# Docking a nanobody on a greasy, arginine-edged helix face

The target here is an anti-sigma factor antagonist from Streptomyces, and the site poses a mixed chemical problem. Its middle is hydrophobic: I89, A90 and L85 on a helix, with V120 and V123 on a neighbouring one. Around that sit polar S82, T86 and Q122, a loop glycine (G119), and positive charge from R93, R96 and R125. A binder has to bury oil against the middle without stranding its own polar groups or pushing positive charge at the arginines.

Both the structures and the binding effects below are computed inferences, not observations. The binder is a nanobody, with residues numbered sequentially along the chain rather than by an antibody scheme.

Target sequence: MNPPDARKDTATHTRQSPAPDDQQHAPHVDVRRTGTDRHLVTVRDALDLHTAHQLADALQPLLLTDGHSVLLDLSGVTFLDSTGLTCLIAAYRTARTNGARLVLIAPSERVRHMLALTGVDQVLRSYPTPDSVPDWSAR

Starting nanobody: QVQLQESGGGLVQAGGSLRLSCAASGNISDFISLGWYRQAPGKEREFVAAIILEDITNYADSVKGRFTISRDNAKNTVYLQMNSLKPEDTAVYYCASDFGDYWGQGTQVTVSS

In the starting design, CDR2 does much of the work. Binder I52, L53 and I56 cover target I89, Y92, R93 and V123, D55 pairs with R96, and N58 sits on G119 and Q122. CDR1 adds I32, and CDR3 adds F99 and D101.

## CDR2 and CDR3 on the hydrophobic face

For the first mutant, I to M at position 52, F to L at position 99 and D to H at position 101, the model expects binding to fall a long way. The best design so far remains the starting one. There, I52 covers target I89 and V123, F99 fills a patch from S82 to V120, and D101 hydrogen-bonds to S82. The mutant gets no bound pose worth trusting, so its new contacts can't be read. One plausible factor is that leucine lacks the flat aromatic ring F99 lays on that patch, but the three substitutions can't be separated.

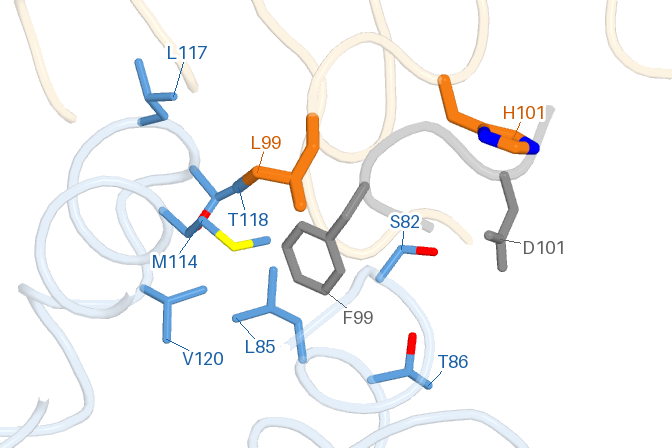
Close-up of F to L at position 99 and D to H at position 101, with the old side chains gray, the new ones orange, and target residues including S82, L85, T86 and V120 in blue. Each close-up shows one of several predicted models, with close polar atoms joined by dashes; the discussion ignores those that don't recur across predictions.

The second mutant pairs L to F at position 53 with F to Y at position 99. Predicted affinity class: compromised, clearly though not drastically, so the starting design stays in place. In CDR2, F53 keeps target I89 and R93 but trades Y92 for A90. In CDR3, Y99 keeps S82, L85, T86 and T118 but loses I89 and V120. The whole pose shifts: binder D55 gains a salt bridge with R93, while I32 loses I89 and A90. My inference is that tyrosine's added hydroxyl is a poor match for the oily end of that patch.

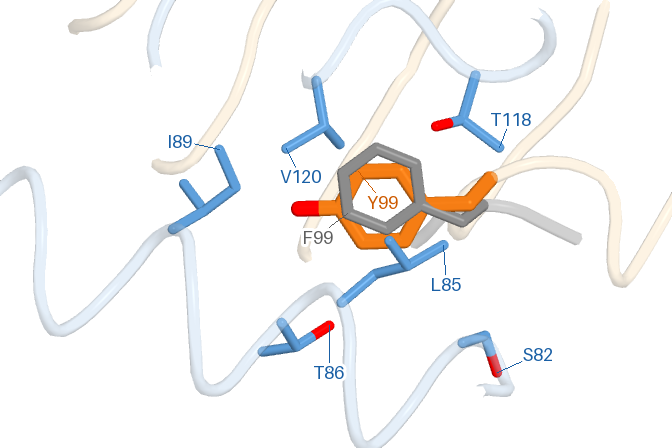
Close-up of F to Y at position 99, with target residues S82, L85, T86, I89, T118 and V120.

The third mutant carries I to G at position 32, I to L at position 52 and D to E at position 101. Its predicted binding outcome, with the best design so far as the point of comparison, is a large loss, and nothing is carried forward. I32, in CDR1, had been resting on target T86, I89 and A90. Glycine has no side chain to cover them, which probably hurts. The other two substitutions are milder, swapping one aliphatic for another and one acid for a longer one, but with no reliable pose their share stays unknown.

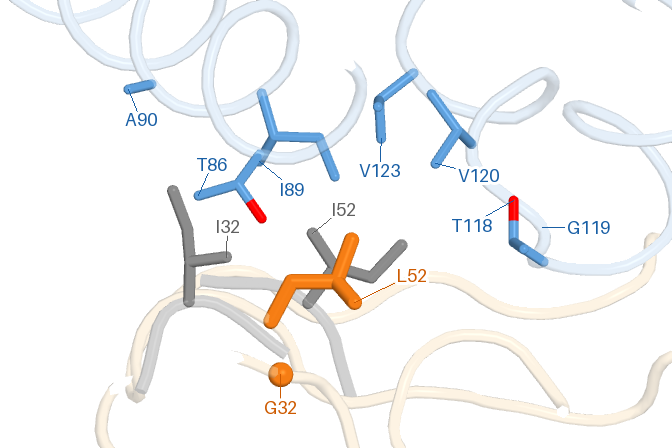
Close-up of I to L at position 52 and I to G at position 32, with target residues including T86, I89, A90 and V123.

## CDR2 between the helix and the G119 loop

For I to L at position 52, L to Y at position 53 and N to P at position 58, the model expects binding to rise. This mutant becomes the best design so far. L52 keeps target I89 but gives up V123; Y53 covers I89, A90 and R93; P58 leaves G119 and sits on Q122 and V123. Elsewhere, binder D55 now pairs with R93, I56 reaches R93 and K64 hydrogen-bonds to Q122, while I32 keeps only T86. The new polar contacts may help, but the D55–R93 salt bridge also appeared in the weaker F53 mutant, so it can't be enough alone.

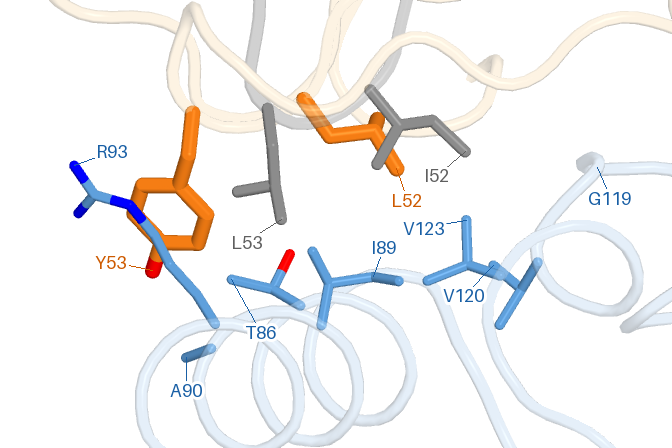
Close-up of L to Y at position 53 and I to L at position 52, with target residues including I89, A90, R93 and V120.

Next come I to L at position 56 and D to N at position 101. Predicted affinity class: severely compromised, so the Y53/P58 design is kept. Before the change, I56 covers target Y92, R93 and V123 from CDR2, and D101 hydrogen-bonds to S82 from CDR3. Both substitutions look conservative on paper: leucine is as greasy as isoleucine, and asparagine can still hydrogen-bond, though it drops the negative charge. The model finds no dependable pose, and the earlier contacts don't explain so large a drop.

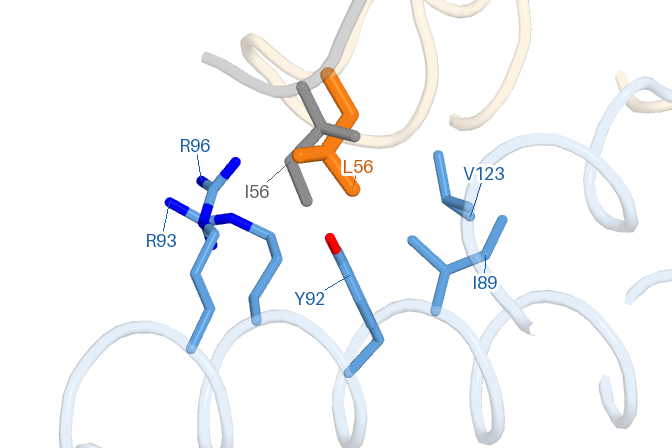
Close-up of I to L at position 56, with target residues I89, Y92, R93, R96 and V123.

Another mutant combines I to F at position 56, Y to F at position 59 and F to R at position 99. The predicted outcome, against the best design so far, is a heavy loss, and the design doesn't change. Y59 only grazes target Q122, so less seems to be at stake there. F99, though, sits among S82, L85, T86, T118 and V120. Putting a charged arginine into that largely hydrophobic patch is the likeliest problem, but no firm pose is available to confirm it, and F56 may contribute.

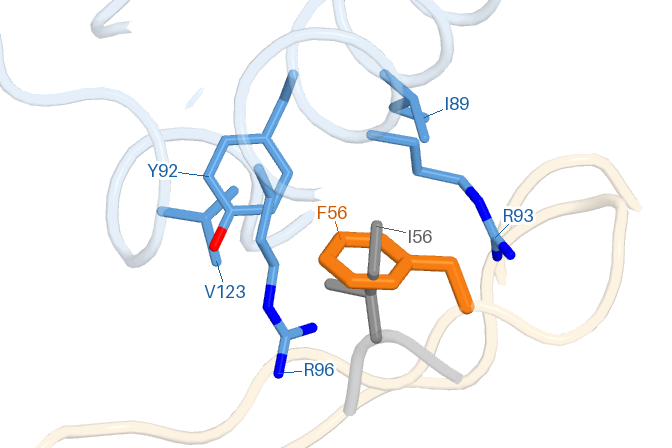
Close-up of I to F at position 56, with target residues I89, Y92, R93, R96 and V123.

With Y to L at position 53 and P to S at position 58, the model expects binding to rise, and this mutant takes over as the best design so far. L53 holds the same target residues as the tyrosine did (I89, A90 and R93), and its backbone now hydrogen-bonds to R93. S58 uses its side chain to hydrogen-bond to the backbone of G119, which proline's side chain can't do; that is a reasonable candidate for the gain. Binder Y37 also picks up the backbone of L117. There are costs: I56 lets go of V123, F99 loses T86 and V120, and K64 now sits near the like-charged R125.

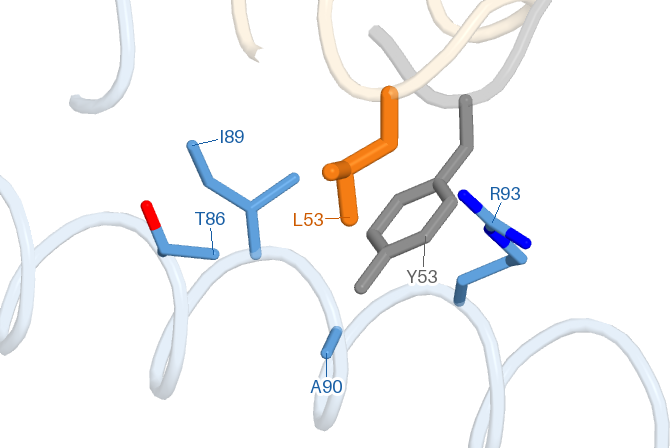
Close-up of Y to L at position 53, with target residues T86, I89, A90 and R93.

Now L to R at position 53 with Y to H at position 59. Predicted affinity class: badly compromised, leaving the L53/S58 design as it was. L53 had been lying on target I89 and A90 beside R93. An arginine there brings positive charge towards R93 and replaces a greasy side chain, so repulsion is a fair inference. Y59 had only light contact with Q122. The mutant has no pose solid enough to show where either new side chain goes.

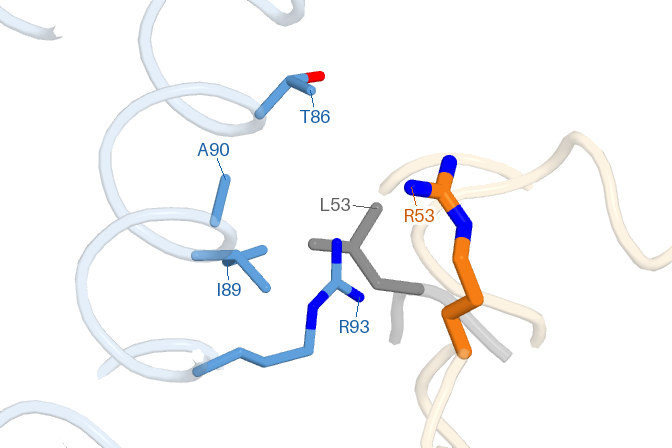
Close-up of L to R at position 53, with target residues T86, I89, A90 and R93.

## The CDR1 edge

This mutant makes three substitutions at once: F to M at position 31, I to L at position 32 and D to E at position 101. The predicted binding outcome, compared with the best design so far, is a gain, and all three are carried forward. The contacts don't really say why. Neither M31 nor E101 touches the target steadily, and neither did the residues they replace. L32 touches target T86 more lightly than I32 did. The visible additions are in CDR2, where L52 reaches V120 and L53 reaches T86.

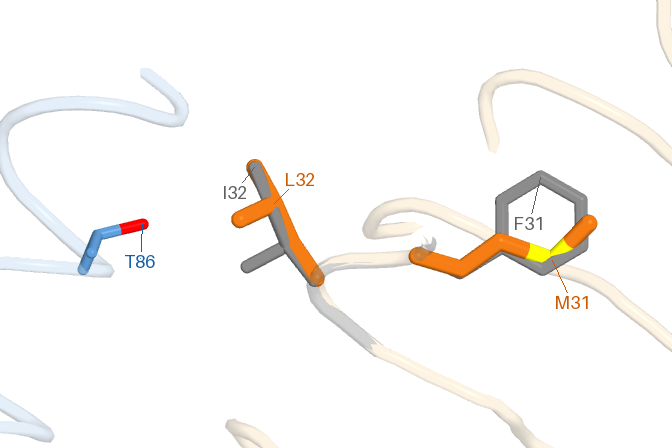
Close-up of I to L at position 32 and F to M at position 31, with the old binder laid onto the new pose and target residue T86 shown.

## The CDR2 contact strip

For L to V at position 53, I to Q at position 56 and S to G at position 58, the model expects binding to fall steeply. The best design so far stands. It has L53 on target T86, I89 and A90, I56 on Y92 and R93, and the S58 side chain bonded to the backbone of G119. Glycine has no side chain to make that last bond, valine is shorter than leucine, and glutamine is polar where isoleucine was greasy. Any of these could matter, and without a trustworthy pose they can't be ranked.

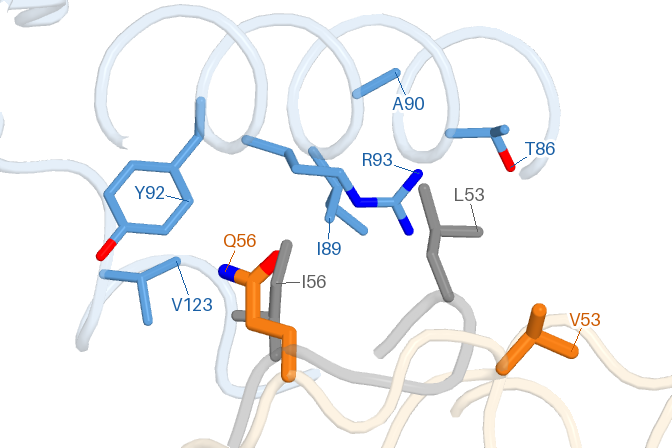
Close-up of I to Q at position 56 and L to V at position 53, with the variant laid onto the earlier design's pose and target residues including I89, A90, Y92 and R93.

A smaller set follows: L to S at position 52 and S to T at position 58. Predicted affinity class: strongly compromised, with no change to the design. L52 sits on target I89 and V120, and a small, polar serine can't replace that greasy surface, which is probably part of the problem. Threonine keeps the hydroxyl that serine uses at G119 but adds a methyl group. Whether that bond survives is unclear, because the predicted placement is too uncertain to read.

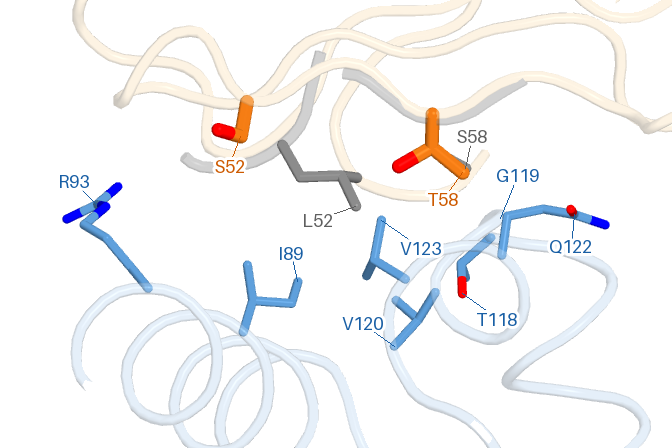
Close-up of L to S at position 52 and S to T at position 58, with the variant laid onto the earlier design's pose and target residues including I89, G119, V120 and Q122.

T to F at position 57, S to W at position 58 and D to V at position 98 come together in the next mutant. Its predicted outcome, set against the best design so far, is a large loss, and none of them is kept. T57 merely brushes target V123, and D98, in CDR3, has no steady contact at all. S58 has the most to lose: tryptophan is far bulkier and has no hydroxyl to bond to the G119 backbone. That makes it the leading suspect, though no confident structure backs this up.

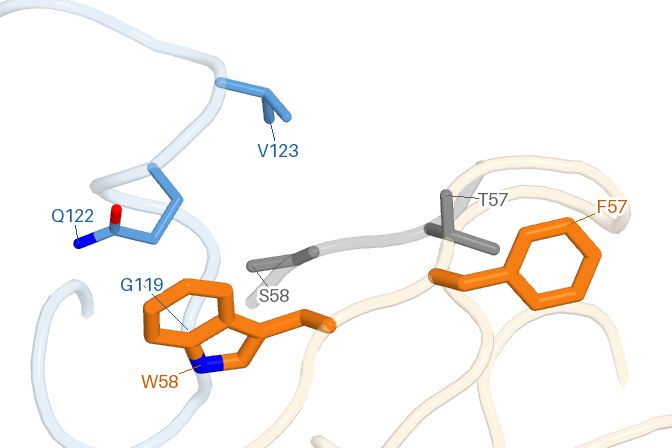
Close-up of S to W at position 58 and T to F at position 57, with target residues G119, Q122 and V123.

## From R93 to the S82 end

For I to W at position 56 with F to Y at position 99, the model expects binding to fall sharply, so the best design so far holds its place. This time the pose can be read, and it is a puzzle. W56 covers target I89, Y92 and V120 but leaves R93. Y99 keeps the phenylalanine's contacts and adds T86, including a hydrogen bond. Yet the pose shifts, and L53 loses both T86 and its backbone bond to R93. Those losses may count, but the contacts alone don't account for the size of the drop.

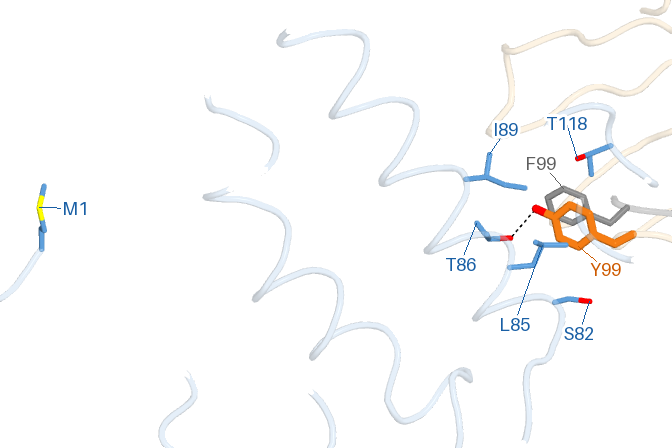
Close-up of F to Y at position 99, with target residues including S82, L85, T86 and I89.

D to E at position 55 and I to Y at position 56 make up another CDR2 mutant. Predicted affinity class: heavily compromised, and the design stays unchanged. On contacts alone you might guess otherwise. E55 retains the salt bridge with target R93, and Y56 covers I89, Y92, R93 and R96, more than isoleucine did. L53 does lose T86, but that seems too little to explain the result. More contact is not the same as better predicted binding.

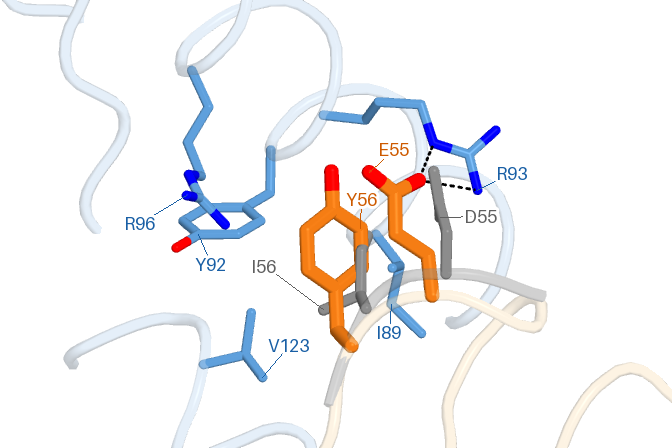
Close-up of I to Y at position 56 and D to E at position 55, with target residues I89, Y92, R93, R96 and V123.

Consider D to Q at position 55, F to L at position 99 and G to N at position 100. The predicted outcome relative to the best design so far is a loss, plain rather than extreme, and the design is retained. Q55 is neutral, so the salt bridge with target R93 gives way to light contact with R93 and R96. L99 drops I89 but keeps S82, L85 and T118. N100 gains a side-chain hydrogen bond to the backbone of L117, which evidently doesn't compensate. Losing the charge pair is a sensible partial reason.

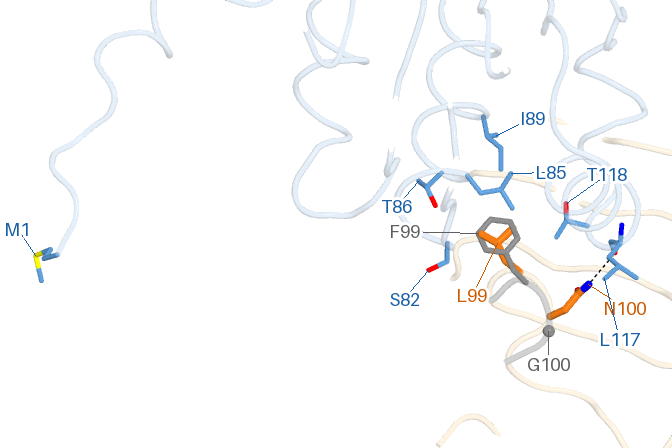
Close-up of F to L at position 99 and G to N at position 100, with target residues including S82, L85, I89 and L117.

For L to T at position 32, I to S at position 56 and S to A at position 58, the model expects binding to fall far, and the best design so far is untouched. T32 actually gains contact with target T86 and I89. S56 swaps its cover of Y92 and R93 for a hydrogen bond to R96, and A58 rests on G119 and Q122 without the old bond to the G119 backbone. K64 also loses Q122. Less greasy surface at 56 and a missing hydrogen bond at 58 are both plausible causes.

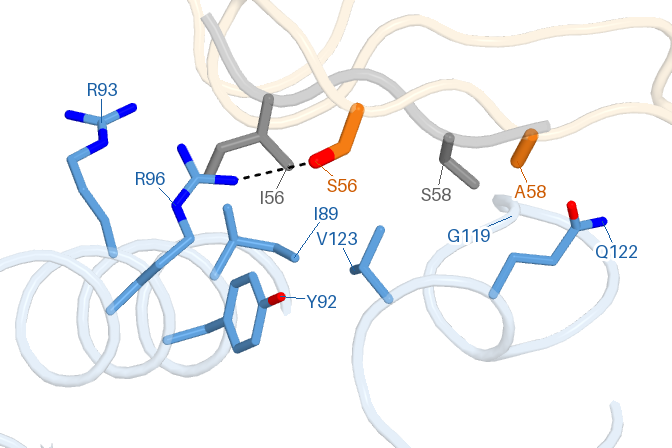
Close-up of I to S at position 56 and S to A at position 58, with target residues including Y92, R93, R96 and G119.

## T86 and the CDR3 patch

The next mutant has L to I at positions 32 and 53, plus Y to R at position 59. Predicted affinity class: severely compromised, so L32, L53 and Y59 stay. I53 keeps target T86 but loses I89, A90 and the backbone bond to R93. Around it, binder E54 replaces D55 as the partner of R93, K64 loses Q122 and F99 loses I89. I32 and R59 make only light contact. The lost cover at position 53 probably matters, even though isoleucine is just as greasy as leucine.

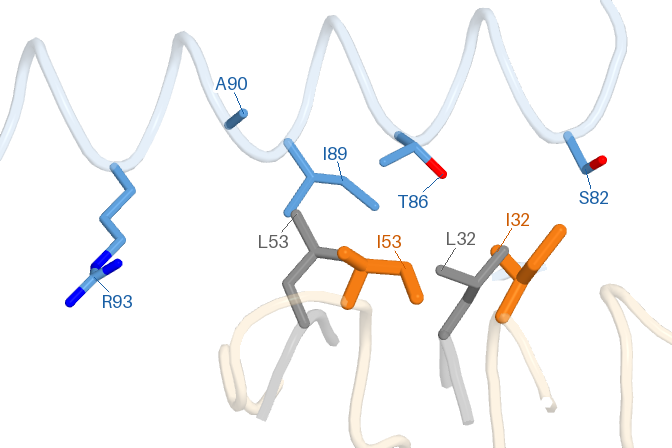
Close-up of L to I at positions 53 and 32, with target residues S82, T86, I89, A90 and R93.

In CDR3, F to S at position 99, G to I at position 100 and E to F at position 101 are tried together. The predicted outcome, with the best design so far as the yardstick, is a large loss, and the design remains as it was. S99 only skims target L85 and T118, where F99 had covered S82, L85, I89 and T118. I100 gains L117, while F101 finds no steady contact. Serine is too small and polar to replace the phenyl ring, which likely outweighs the new contact at 100.

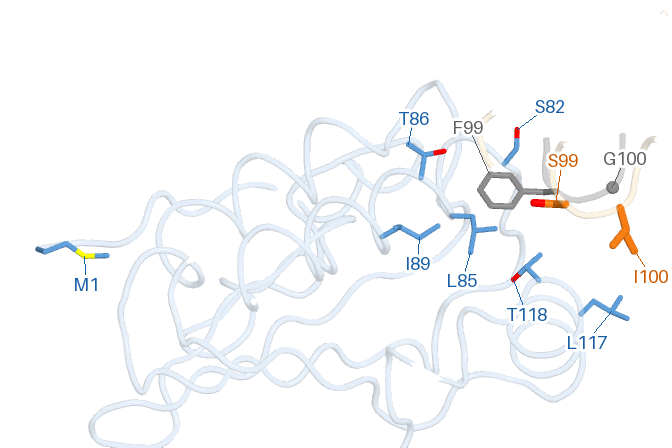
Close-up of F to S at position 99 and G to I at position 100, with target residues including S82, L85, I89 and L117.

## The design that results

The overall best is the mutant that brought in M31, L32 and E101, on top of the earlier L52 and S58. Position 53 went from leucine to tyrosine and back. Its predicted binding is far better than the starting design's, and its modelled interface is confident.

Final nanobody: QVQLQESGGGLVQAGGSLRLSCAASGNISDMLSLGWYRQAPGKEREFVAAILLEDITSYADSVKGRFTISRDNAKNTVYLQMNSLKPEDTAVYYCASDFGEYWGQGTQVTVSS

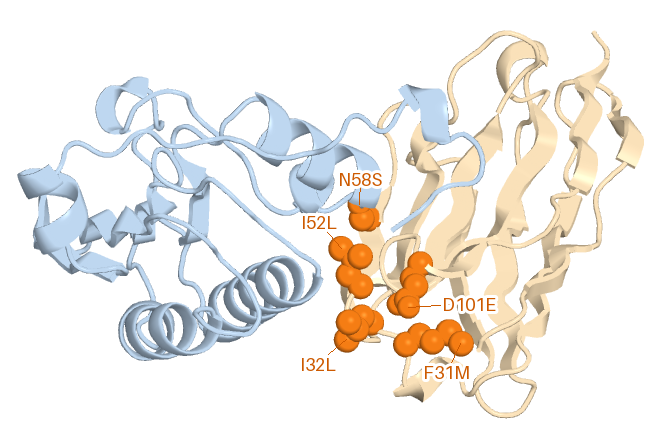
The whole final complex, with the target pale blue, the binder pale orange, and the side chains that differ from the start shown as orange spheres.

## What this target wants from a binder

Every mutant here changes more than one residue, so these are leanings, not isolated effects. The predictions favor a greasy CDR2 strip over target I89, A90 and V120. Leucine at 52 is in every improved design, while the mutants with methionine or serine there do poorly. Leucine at 53 does well, and tyrosine was once part of a gain; phenylalanine, arginine, valine and isoleucine all appear in weaker mutants. Isoleucine at 56 is worth leaving alone, since every mutant that replaces it falls far, including those with large aromatics that gain contacts.

At 55, keep the aspartate facing R93. Neutral glutamine loses the salt bridge, and glutamate keeps it but comes with a poor partner or is poor itself. At 58, a small side chain that can hydrogen-bond to the G119 backbone looks best: serine fits, while mutants with glycine, alanine, tryptophan or even threonine fall. At 99, keep phenylalanine against S82, L85, I89 and T118, as mutants with leucine, tyrosine, serine or arginine all lose ground.

In CDR1, leucine at 32 belongs to the best design, but its contact is light and its benefit unproven. The same doubt covers M31 and E101. Avoid adding positive charge near R93, and treat K64 with care: it bonds to Q122 but sits close to R125. Above all, don't judge a substitution by how much it touches.